User: Which surface of the target does this antibody Fv cover? The target is a carrier domain-containing protein from Bacteroidota.

Target sequence: MEEQKVIELIAEALEVGIETIASETLLDDLEEYDSMGKLSIIVILDEEYDKSLSGEEMASFKTVSDIISFALK

Starting Fv: VH: QVQLVQSGAEMKKPGSSVKVSCKASGGKLDLEIIDWVRQAPGQGLEWMGGIAVFFDEAKYAEKFQGRLTITADRATNTAYMELSSLRFEDTAIYYCARYRRVTISSSYYAYWGQGTLVTVSS VL: DIVMTQSPLSLPVTPGEPASISCRSNQSLLNRRRRTLLNWYLQRPGQSPQVLIYFASNRYPGVPDRFSGSGSGTDFTLKISRVEAEDVGVYYCMQNLQGTATFGPGTKVDIK

Predicted starting complex, target first:
């Protein structure tokens, strides 16, 4: 439930259809996960979840689940 | 209430370099993309390049690669452009501009600096 | 290389009458997310540019509804339903597909 809300925000941030991403989705498989897409996710995590993401933390993410875990911790 | 304040006008000779600053107030620069756009006298707007500050990633129009460098200093909330090997044709007003909101589809400049006149003459 | 053109380059207008500005690109400006990355700016004399329209048809907050944008693909139009004296200036279309930007040459709108 909370996980799905984060997935919806990620889809909104990357401006992709919700059906194209799931928690196990590899970020490297998403063309939209480029510098602009990453900035959009960083902004949403800061604004919606009050989480400040570092460049090193961002670089460690491999799957959508990694972003979800960071948002909800 | 974000504002972009640029450094003052410059008089330069051909072959020299100019560095123009763009200081942001009313918000953090870290999460911004700052673009540079110039306008020669009587001419239109020309995009030069920009920087995604968080990643320290700059992009340049092909025309300016090799002589344009765009940087940012997060500590002073300031972006810079430096243009080297100046020619008479580089006489222009140089603007910095930023997106209202950084998203992959937010692609308009909601905030512009006041412009910096750079005059290249002998 | 995306090339942007505008027509006309100069547009003398009478206050109260409609005005129409055309913008054309040599490539579609529709991105993979079905957004059209075409913006319109107004530069009044002696001022920095200001945004009027984004995503081809969306008015920026505070822009009067006499301004409207339309078009898709490669052909775009900015309309002013009734020109006012404050609308004088140069109008630019701009694309920024894939993070690079190109402006049209501008259309100078002036009172005749």
């Amino acid at each position: 439930m909370e996980e799905q809300k984060v997935i919806e925000l990620i889809a909104e941030a990357l401006e992709v259809g919700i059906e194209t991403i799931a928690s196990e989705t590899l970020l490297d498989d998403l063309e939209e996960y480029d510098s602009m897409g990453k900035l959009s996710i960083i902004v949403i995590l800061d604004e919606e979840y009050d989480k400040s993401l570092s460049g090193e933390e961002m670089a460690s993410f491999k799957t959508v689940s990694d972003i979800i875990s960071f948002a909800l911790k | 209430q974000v504002q972009l304040v640029q450094s003052g006008a410059e008089m330069k000779k051909p072959g020299s370099s100019v560095k123009v600053s763009c200081k942001a107030s009313g918000g953090k620069l870290d999460l911004e993309i700052i673009d540079w756009v110039r306008q020669a006298p009587g001419q239109g707007l020309e995009w030069m390049g920009g920087i995604a500050v968080f990643f320290d990633e700059a992009k340049y129009a092909e025309k300016f690669q090799g002589r344009l460098t765009i940087t940012a200093d997060r500590a002073t909330n300031t972006a810079y452009m430096e243009l080297s090997s100046l020619r008479f044709e580089d006489t222009a007003i140089y603007y910095c501009a930023r997106y209202r909101r950084v998203t992959i589809s937010s692609s308009y400049y909601a905030y512009w600096g006041q412009g910096t006149l750079v005059t290249v003459s002998s | 290389d995306i090339v942007m053109t505008q027509s006309p380059l100069s547009l003398p207008v009478t206050p109260g009458e409609p005005a129409s500005i055309s913008c054309r690109s040599n490539q579609s400006l529709l991105n993979r997310r079905r957004r059209t990355l075409l913006n319109w700016y107004l530069q009044r004399p002696g001022q920095s540019p200001q945004v009027l329209i984004y995503f081809a048809s969306n008015r920026y907050p505070g822009v009067p509804d006499r301004f409207s944008g339309s078009g898709s693909g490669t052909d775009f139009t900015l309309k002013i339903s009734r020109v006012e004296a404050e609308d004088v200036g140069v109008y630019y279309c701009m694309q920024n597909l894939q993070g690079t930007a190109t402006f049209g040459p501008g259309t100078k709108v002036d009172i005749k």

Advisor: It covers a mostly helical face, with hydrophobic Met36, Leu39, Ile42 and Val43 flanked by acidic Glu15 and Glu47. All structures and binding effects here are computed, not measured. Numbering is sequential along each chain. Binder residues carry VH or VL, and unprefixed residues are the target's.

User: What does VH L31I+A52F+R100Y with VL R33F do?

Advisor: It underperforms in silico. No reliable pose emerges, so the responsible change is unclear. In the starting design, which remains the template, VL Arg33 hydrogen-bonds to the backbone of Leu14 and Glu15, something a phenyl ring cannot do.

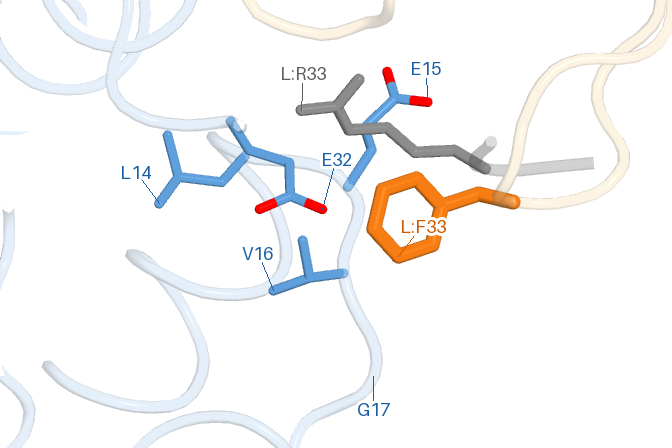
VL R33F, overlaid on the earlier pose near Leu14, Glu15 and Glu32, with the old side chain gray, the new orange and the target blue. These views use one predicted model apiece and draw its polar contacts as dashes; the text follows the consensus of the predictions, so the two can differ.

User: And VH S105T?

Advisor: The modelled interface is essentially unchanged, and the template stays. Either side chain only grazes Glu15 from CDR-H3.

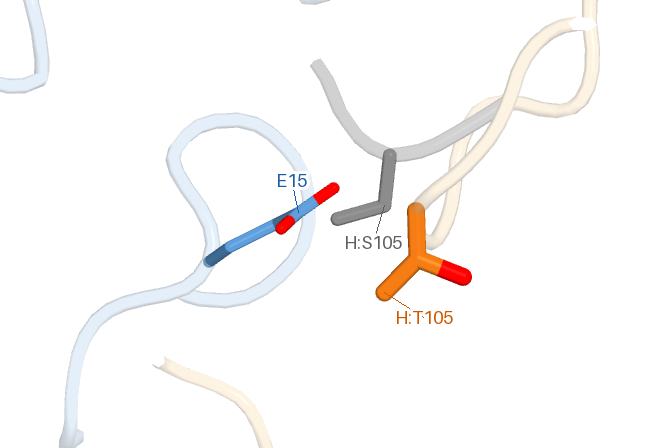
VH S105T beside Glu15.

User: What about VH L31I+A52I+I104R with VL R32K?

Advisor: This design outperforms in silico and becomes the template. VH Ile104 simply rests against Glu15, whereas arginine forms a salt bridge with Asp34, hydrogen-bonds to the Glu32 backbone and packs more widely. The new isoleucines touch the hydrophobic face lightly, and VL Lys32 keeps the salt bridge to Glu31. A cation reaching into an acidic loop plausibly helps, though no change is isolated.

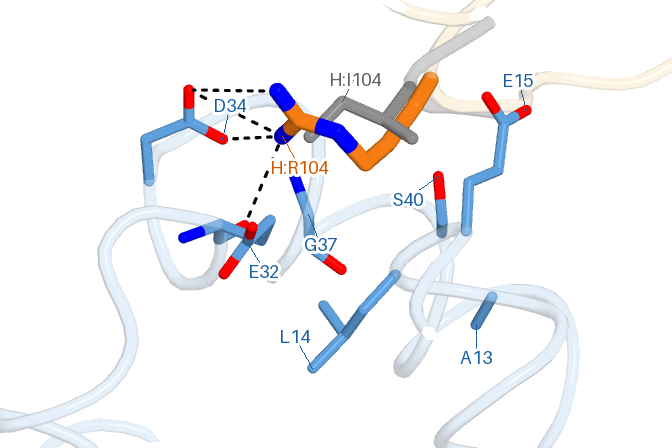
VH I104R among Leu14, Glu15, Glu32 and Asp34.

User: How does VH F55L fare?

Advisor: The modelled interface deteriorates sharply, so the change is dropped. In CDR-H2, VH Phe55 packs against Ser35 and Lys38, while leucine keeps only Ser35. A broad ring probably covers the lysine's hydrocarbon stem better.

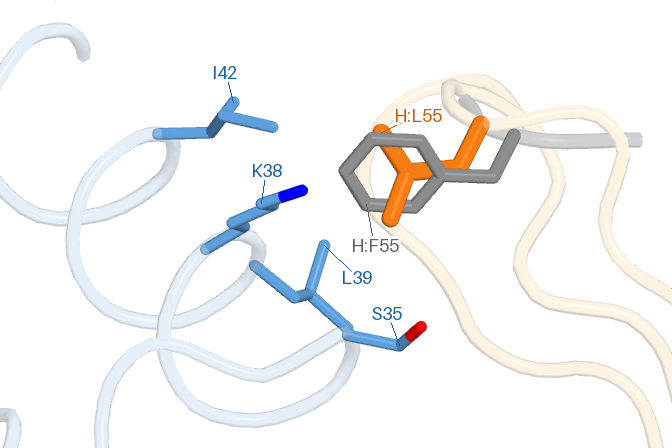
VH F55L near Ser35 and Lys38.

User: And VH R101L?

Advisor: The modelled interface improves, making this the template. The CDR-H3 arginine's salt bridge to Glu47 gives way to leucine packing on Leu39 and Ser40, and VH Thr103 gains contact with Glu12 and Ala13. Nonpolar packing here seems worth more than the charge pair.

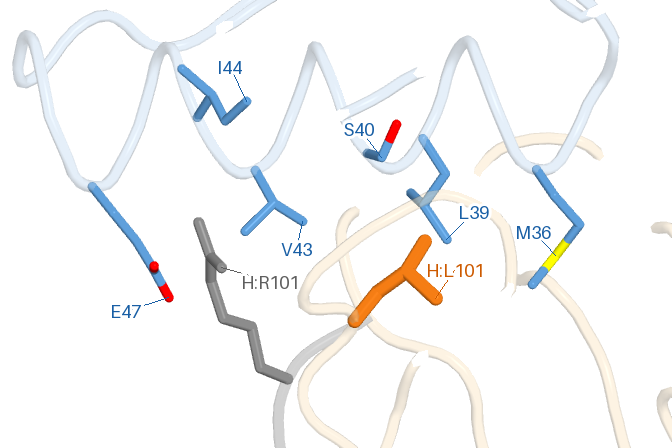
VH R101L near Leu39, Ser40 and Glu47.

User: What happens with VL R35N?

Advisor: The design holds level in silico, and the change is not kept. Neither residue has a stable target contact in this template.

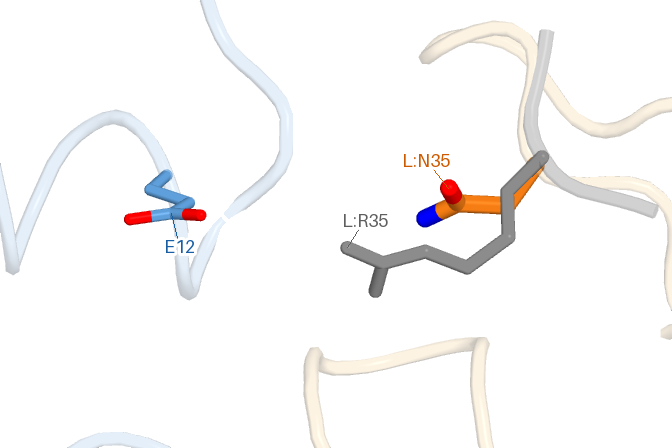
VL R35N near Glu12.

User: How about VH F55H+L101W+R104L with VL R33Y?

Advisor: It underperforms badly in silico and is discarded. With no dependable pose, explanations are tentative. Leucine cannot reproduce the salt bridge from VH Arg104 to Asp34, and tryptophan may be too bulky against Leu39 and Ser40.

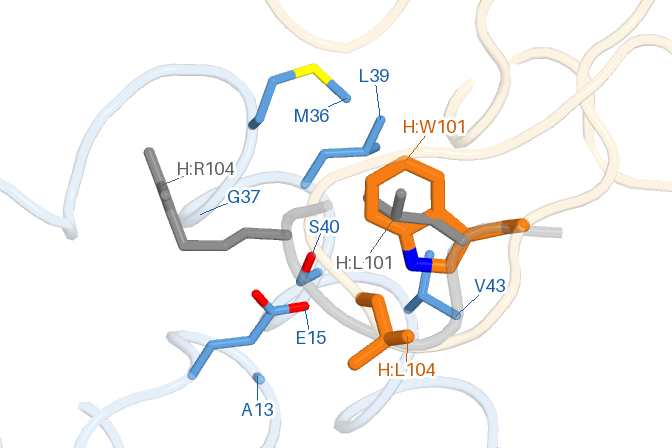
VH R104L+L101W near Glu15, Met36, Leu39 and Ser40.

User: What does VH F55Y do?

Advisor: The modelled interface deteriorates, and phenylalanine stays. Tyrosine adds a hydrogen bond to the Ser35 backbone but loses packing on Lys38 and Ile42, while VH Glu57 loses its own bond to Ser35. Accommodating the hydroxyl may shift the ring.

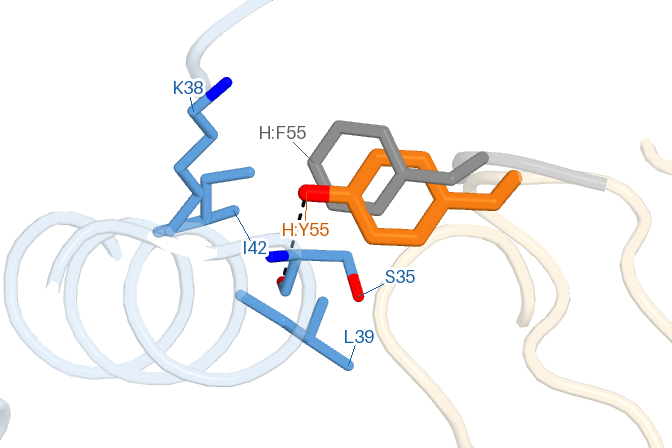
VH F55Y near Ser35, Lys38 and Ile42.

User: And VH I33V+R100W+S105R+S106L?

Advisor: This combination underperforms in silico, leaving the template in place. The shorter VH Val33 loses Leu39, and VH Arg105 gives up the hydrogen bonds that serine now makes to Glu15. VH Leu106 gains Met36, apparently too little compensation, and VH Trp100 finds no lasting contact.

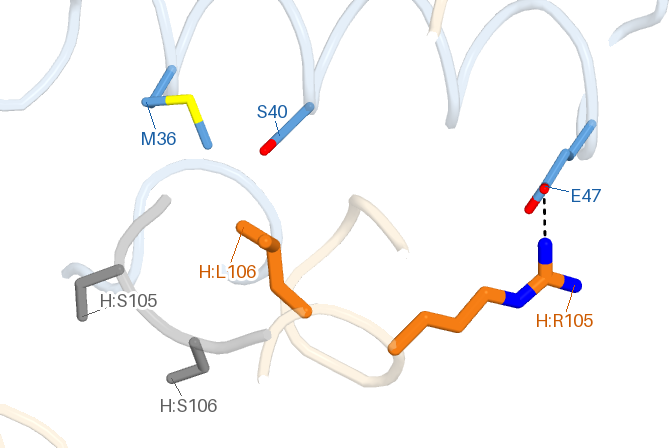
VH S105R+S106L near Met36, Ser40 and Glu47, with the old binder overlaid on the new pose.

User: What about VL R33L?

Advisor: It outperforms the template in silico and replaces it. The CDR-L1 arginine only packs on Glu15 here, whereas leucine packs on Glu12 too. VL Lys32 and VL Arg35 gain salt bridges to Glu32 and Glu12, respectively, so leucine may help its neighbors settle against the acids.

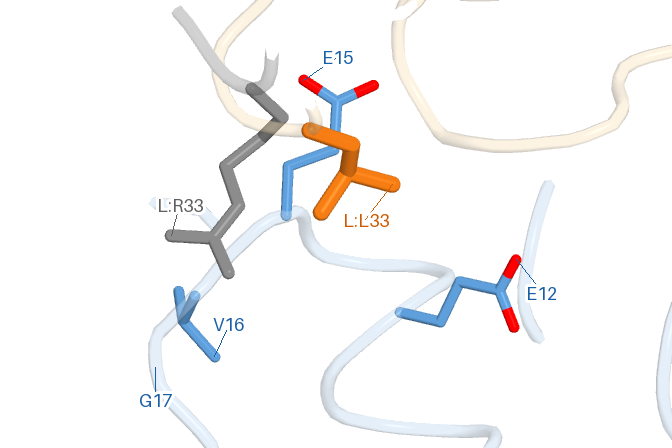
VL R33L beside Glu12 and Glu15.

User: How does VH L101P+T103S+S106E with VL L33A fare?

Advisor: The modelled interface deteriorates, and nothing carries forward. VH Pro101 loses Ser40, VL Ala33 loses Glu12, and VH Ser103 loses threonine's contacts with Glu12, Ala13 and Glu15. VH Glu106 also puts negative charge near Glu15. Thinner packing and repulsion could both contribute.

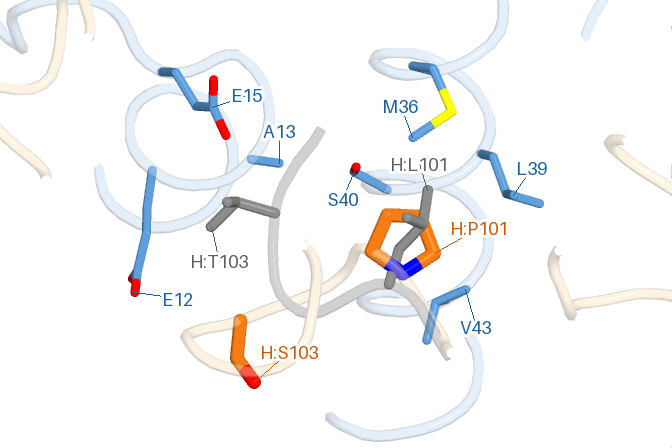
VH L101P+T103S near Glu12, Ala13, Glu15, Leu39 and Ser40.

User: And VH R100K+V102I with VL L37I?

Advisor: The modelled interface improves, and all three changes enter the template. VH Arg100 by now pairs with Glu47, and lysine keeps that salt bridge while adding packing on Val43 and Glu47. This may explain the gain, but the isoleucines could act indirectly despite having no persistent target contact.

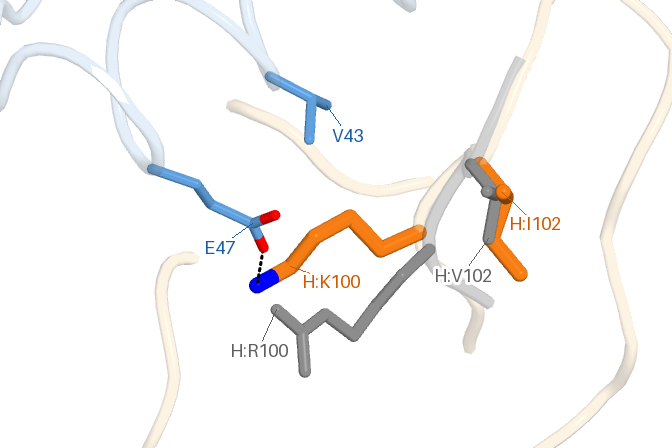
VH R100K+V102I near Val43 and Glu47.

User: What about VH S105T with VL Q98K+T100P?

Advisor: The design underperforms in silico and is set aside. VH Thr105 keeps serine's hydrogen bonds to Glu15 and adds packing, while neither CDR-L3 position engages the target steadily. Elsewhere, VH Ile52 loses Leu39, VH Phe55 loses Ile42 and VH Lys100 loses Val43, suggesting a looser hold on the hydrophobic face.

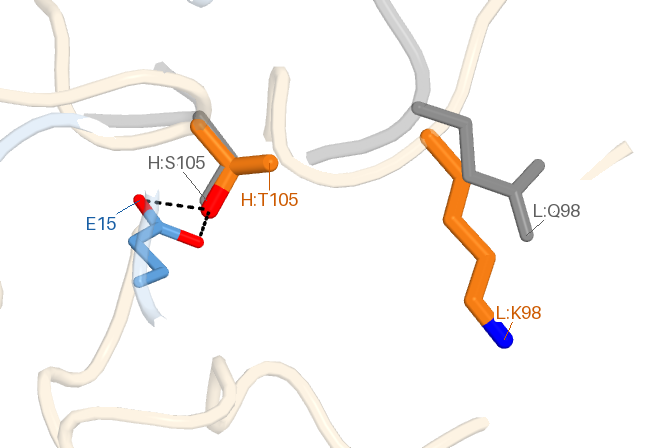
VH S105T and VL Q98K, with Glu15.

User: How about VH T103N+R104Y with VL K32H?

Advisor: The modelled interface deteriorates greatly, so the template stands. VH Tyr104 packs widely and hydrogen-bonds to Asp34, but cannot form arginine's salt bridge. VL His32 loses the salt bridge to Glu32, and VH Asn103 loses Glu12 and Ala13. Removing two positive charges beside an acidic loop is a plausible cause.

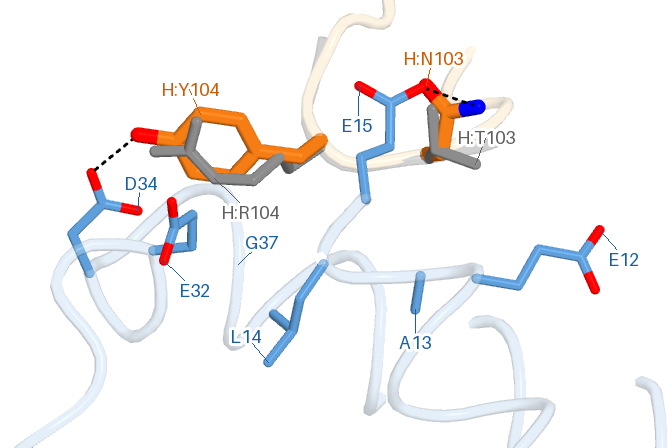
VH R104Y+T103N near Glu12, Glu15, Glu32 and Asp34.

User: And VH S105T+A110E with VL G99L?

Advisor: In silico it underperforms, and the template is retained. VL Leu99 reaches Met36 where glycine has no stable contact, VH Thr105 adds packing on Glu15, and VH Glu110 stays unengaged. Again, the same contacts with Leu39, Ile42 and Val43 disappear, perhaps outweighing those gains.

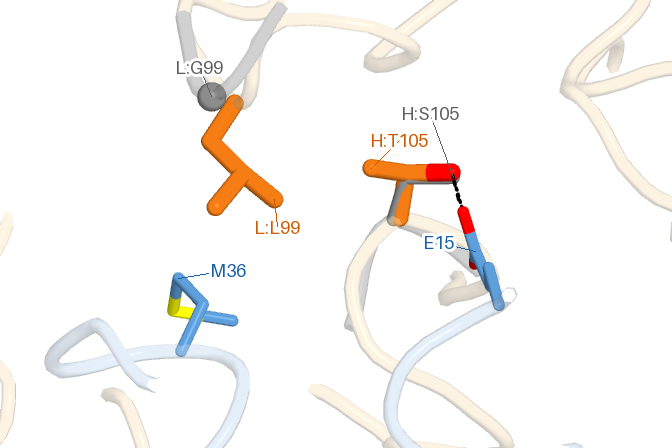
VH S105T and VL G99L, with Glu15 and Met36.

User: What does VH E32K+S105T with VL Q98K do?

Advisor: The modelled interface deteriorates, and the changes are dropped. Neither new lysine finds a steady partner. VH Thr105 again packs on Glu15, while VH Ile52 loses Leu39 and VH Phe55 loses Ile42. Threonine is common to the three designs with both losses, but it is neutral alone on the starting template, so its role remains uncertain.

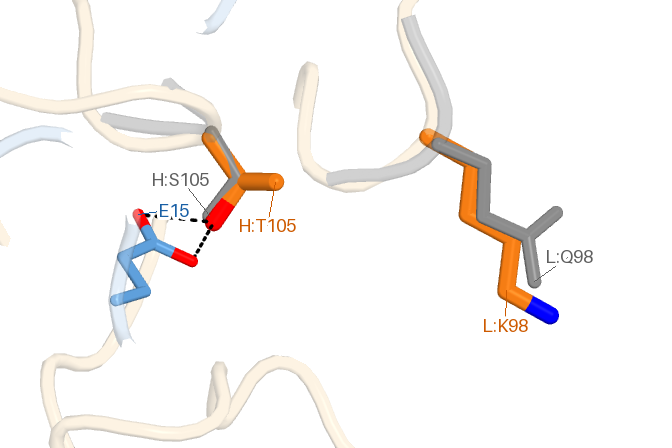
VH S105T and VL Q98K, shown with Glu15.

User: Which design is best overall?

Advisor: The one carrying VH L31I+A52I+R100K+R101L+V102I+I104R and VL R32K+R33L+L37I. It far outperforms the start in silico, with a confidently predicted interface.

Final Fv: VH: QVQLVQSGAEMKKPGSSVKVSCKASGGKLDIEIIDWVRQAPGQGLEWMGGIIVFFDEAKYAEKFQGRLTITADRATNTAYMELSSLRFEDTAIYYCARYKLITRSSSYYAYWGQGTLVTVSS VL: DIVMTQSPLSLPVTPGEPASISCRSNQSLLNKLRRTILNWYLQRPGQSPQVLIYFASNRYPGVPDRFSGSGSGTDFTLKISRVEAEDVGVYYCMQNLQGTATFGPGTKVDIK

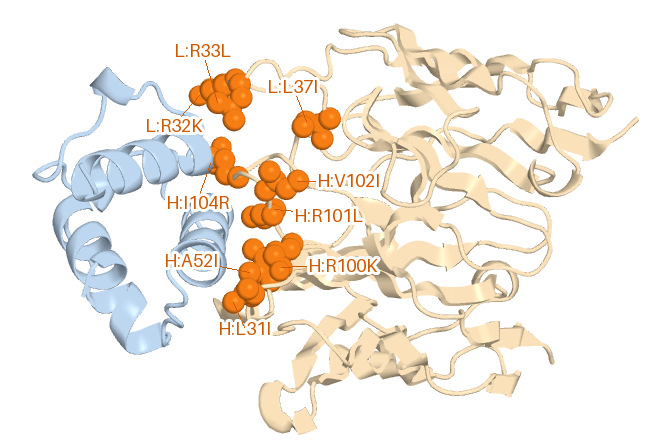
The final complex, with the target pale blue, the binder pale orange and side chains differing from the start as orange spheres.

User: What does this target want from a binder?

Advisor: The predictions favor a hydrophobic center with positive charges around it. VH Ile31, Ile33, Ile52 and Leu101 together cover the target's Met36, Leu39, Ile42 and Val43. VH Phe54 extends that cover to Leu53 and Met58, and VH Phe55 lies against Lys38 and Ile42. Single changes support phenylalanine at VH 55 and leucine at VH 101 and VL 33.

At the rim, VH Arg104 pairs with Asp34, VH Lys100 with Glu47, VH Lys28 with Asp46 and VL Lys32 with Glu32, though none of these is tested alone. The small hydroxyl side chains of VH Thr103 and VH Ser105 hydrogen-bond to Glu15.

The predictions argue against leucine or tyrosine at VH 55. Less directly, they discourage removing the charge at VH 104, placing an acid near Glu15, or gaining peripheral contacts at the expense of packing on Leu39 and Ile42.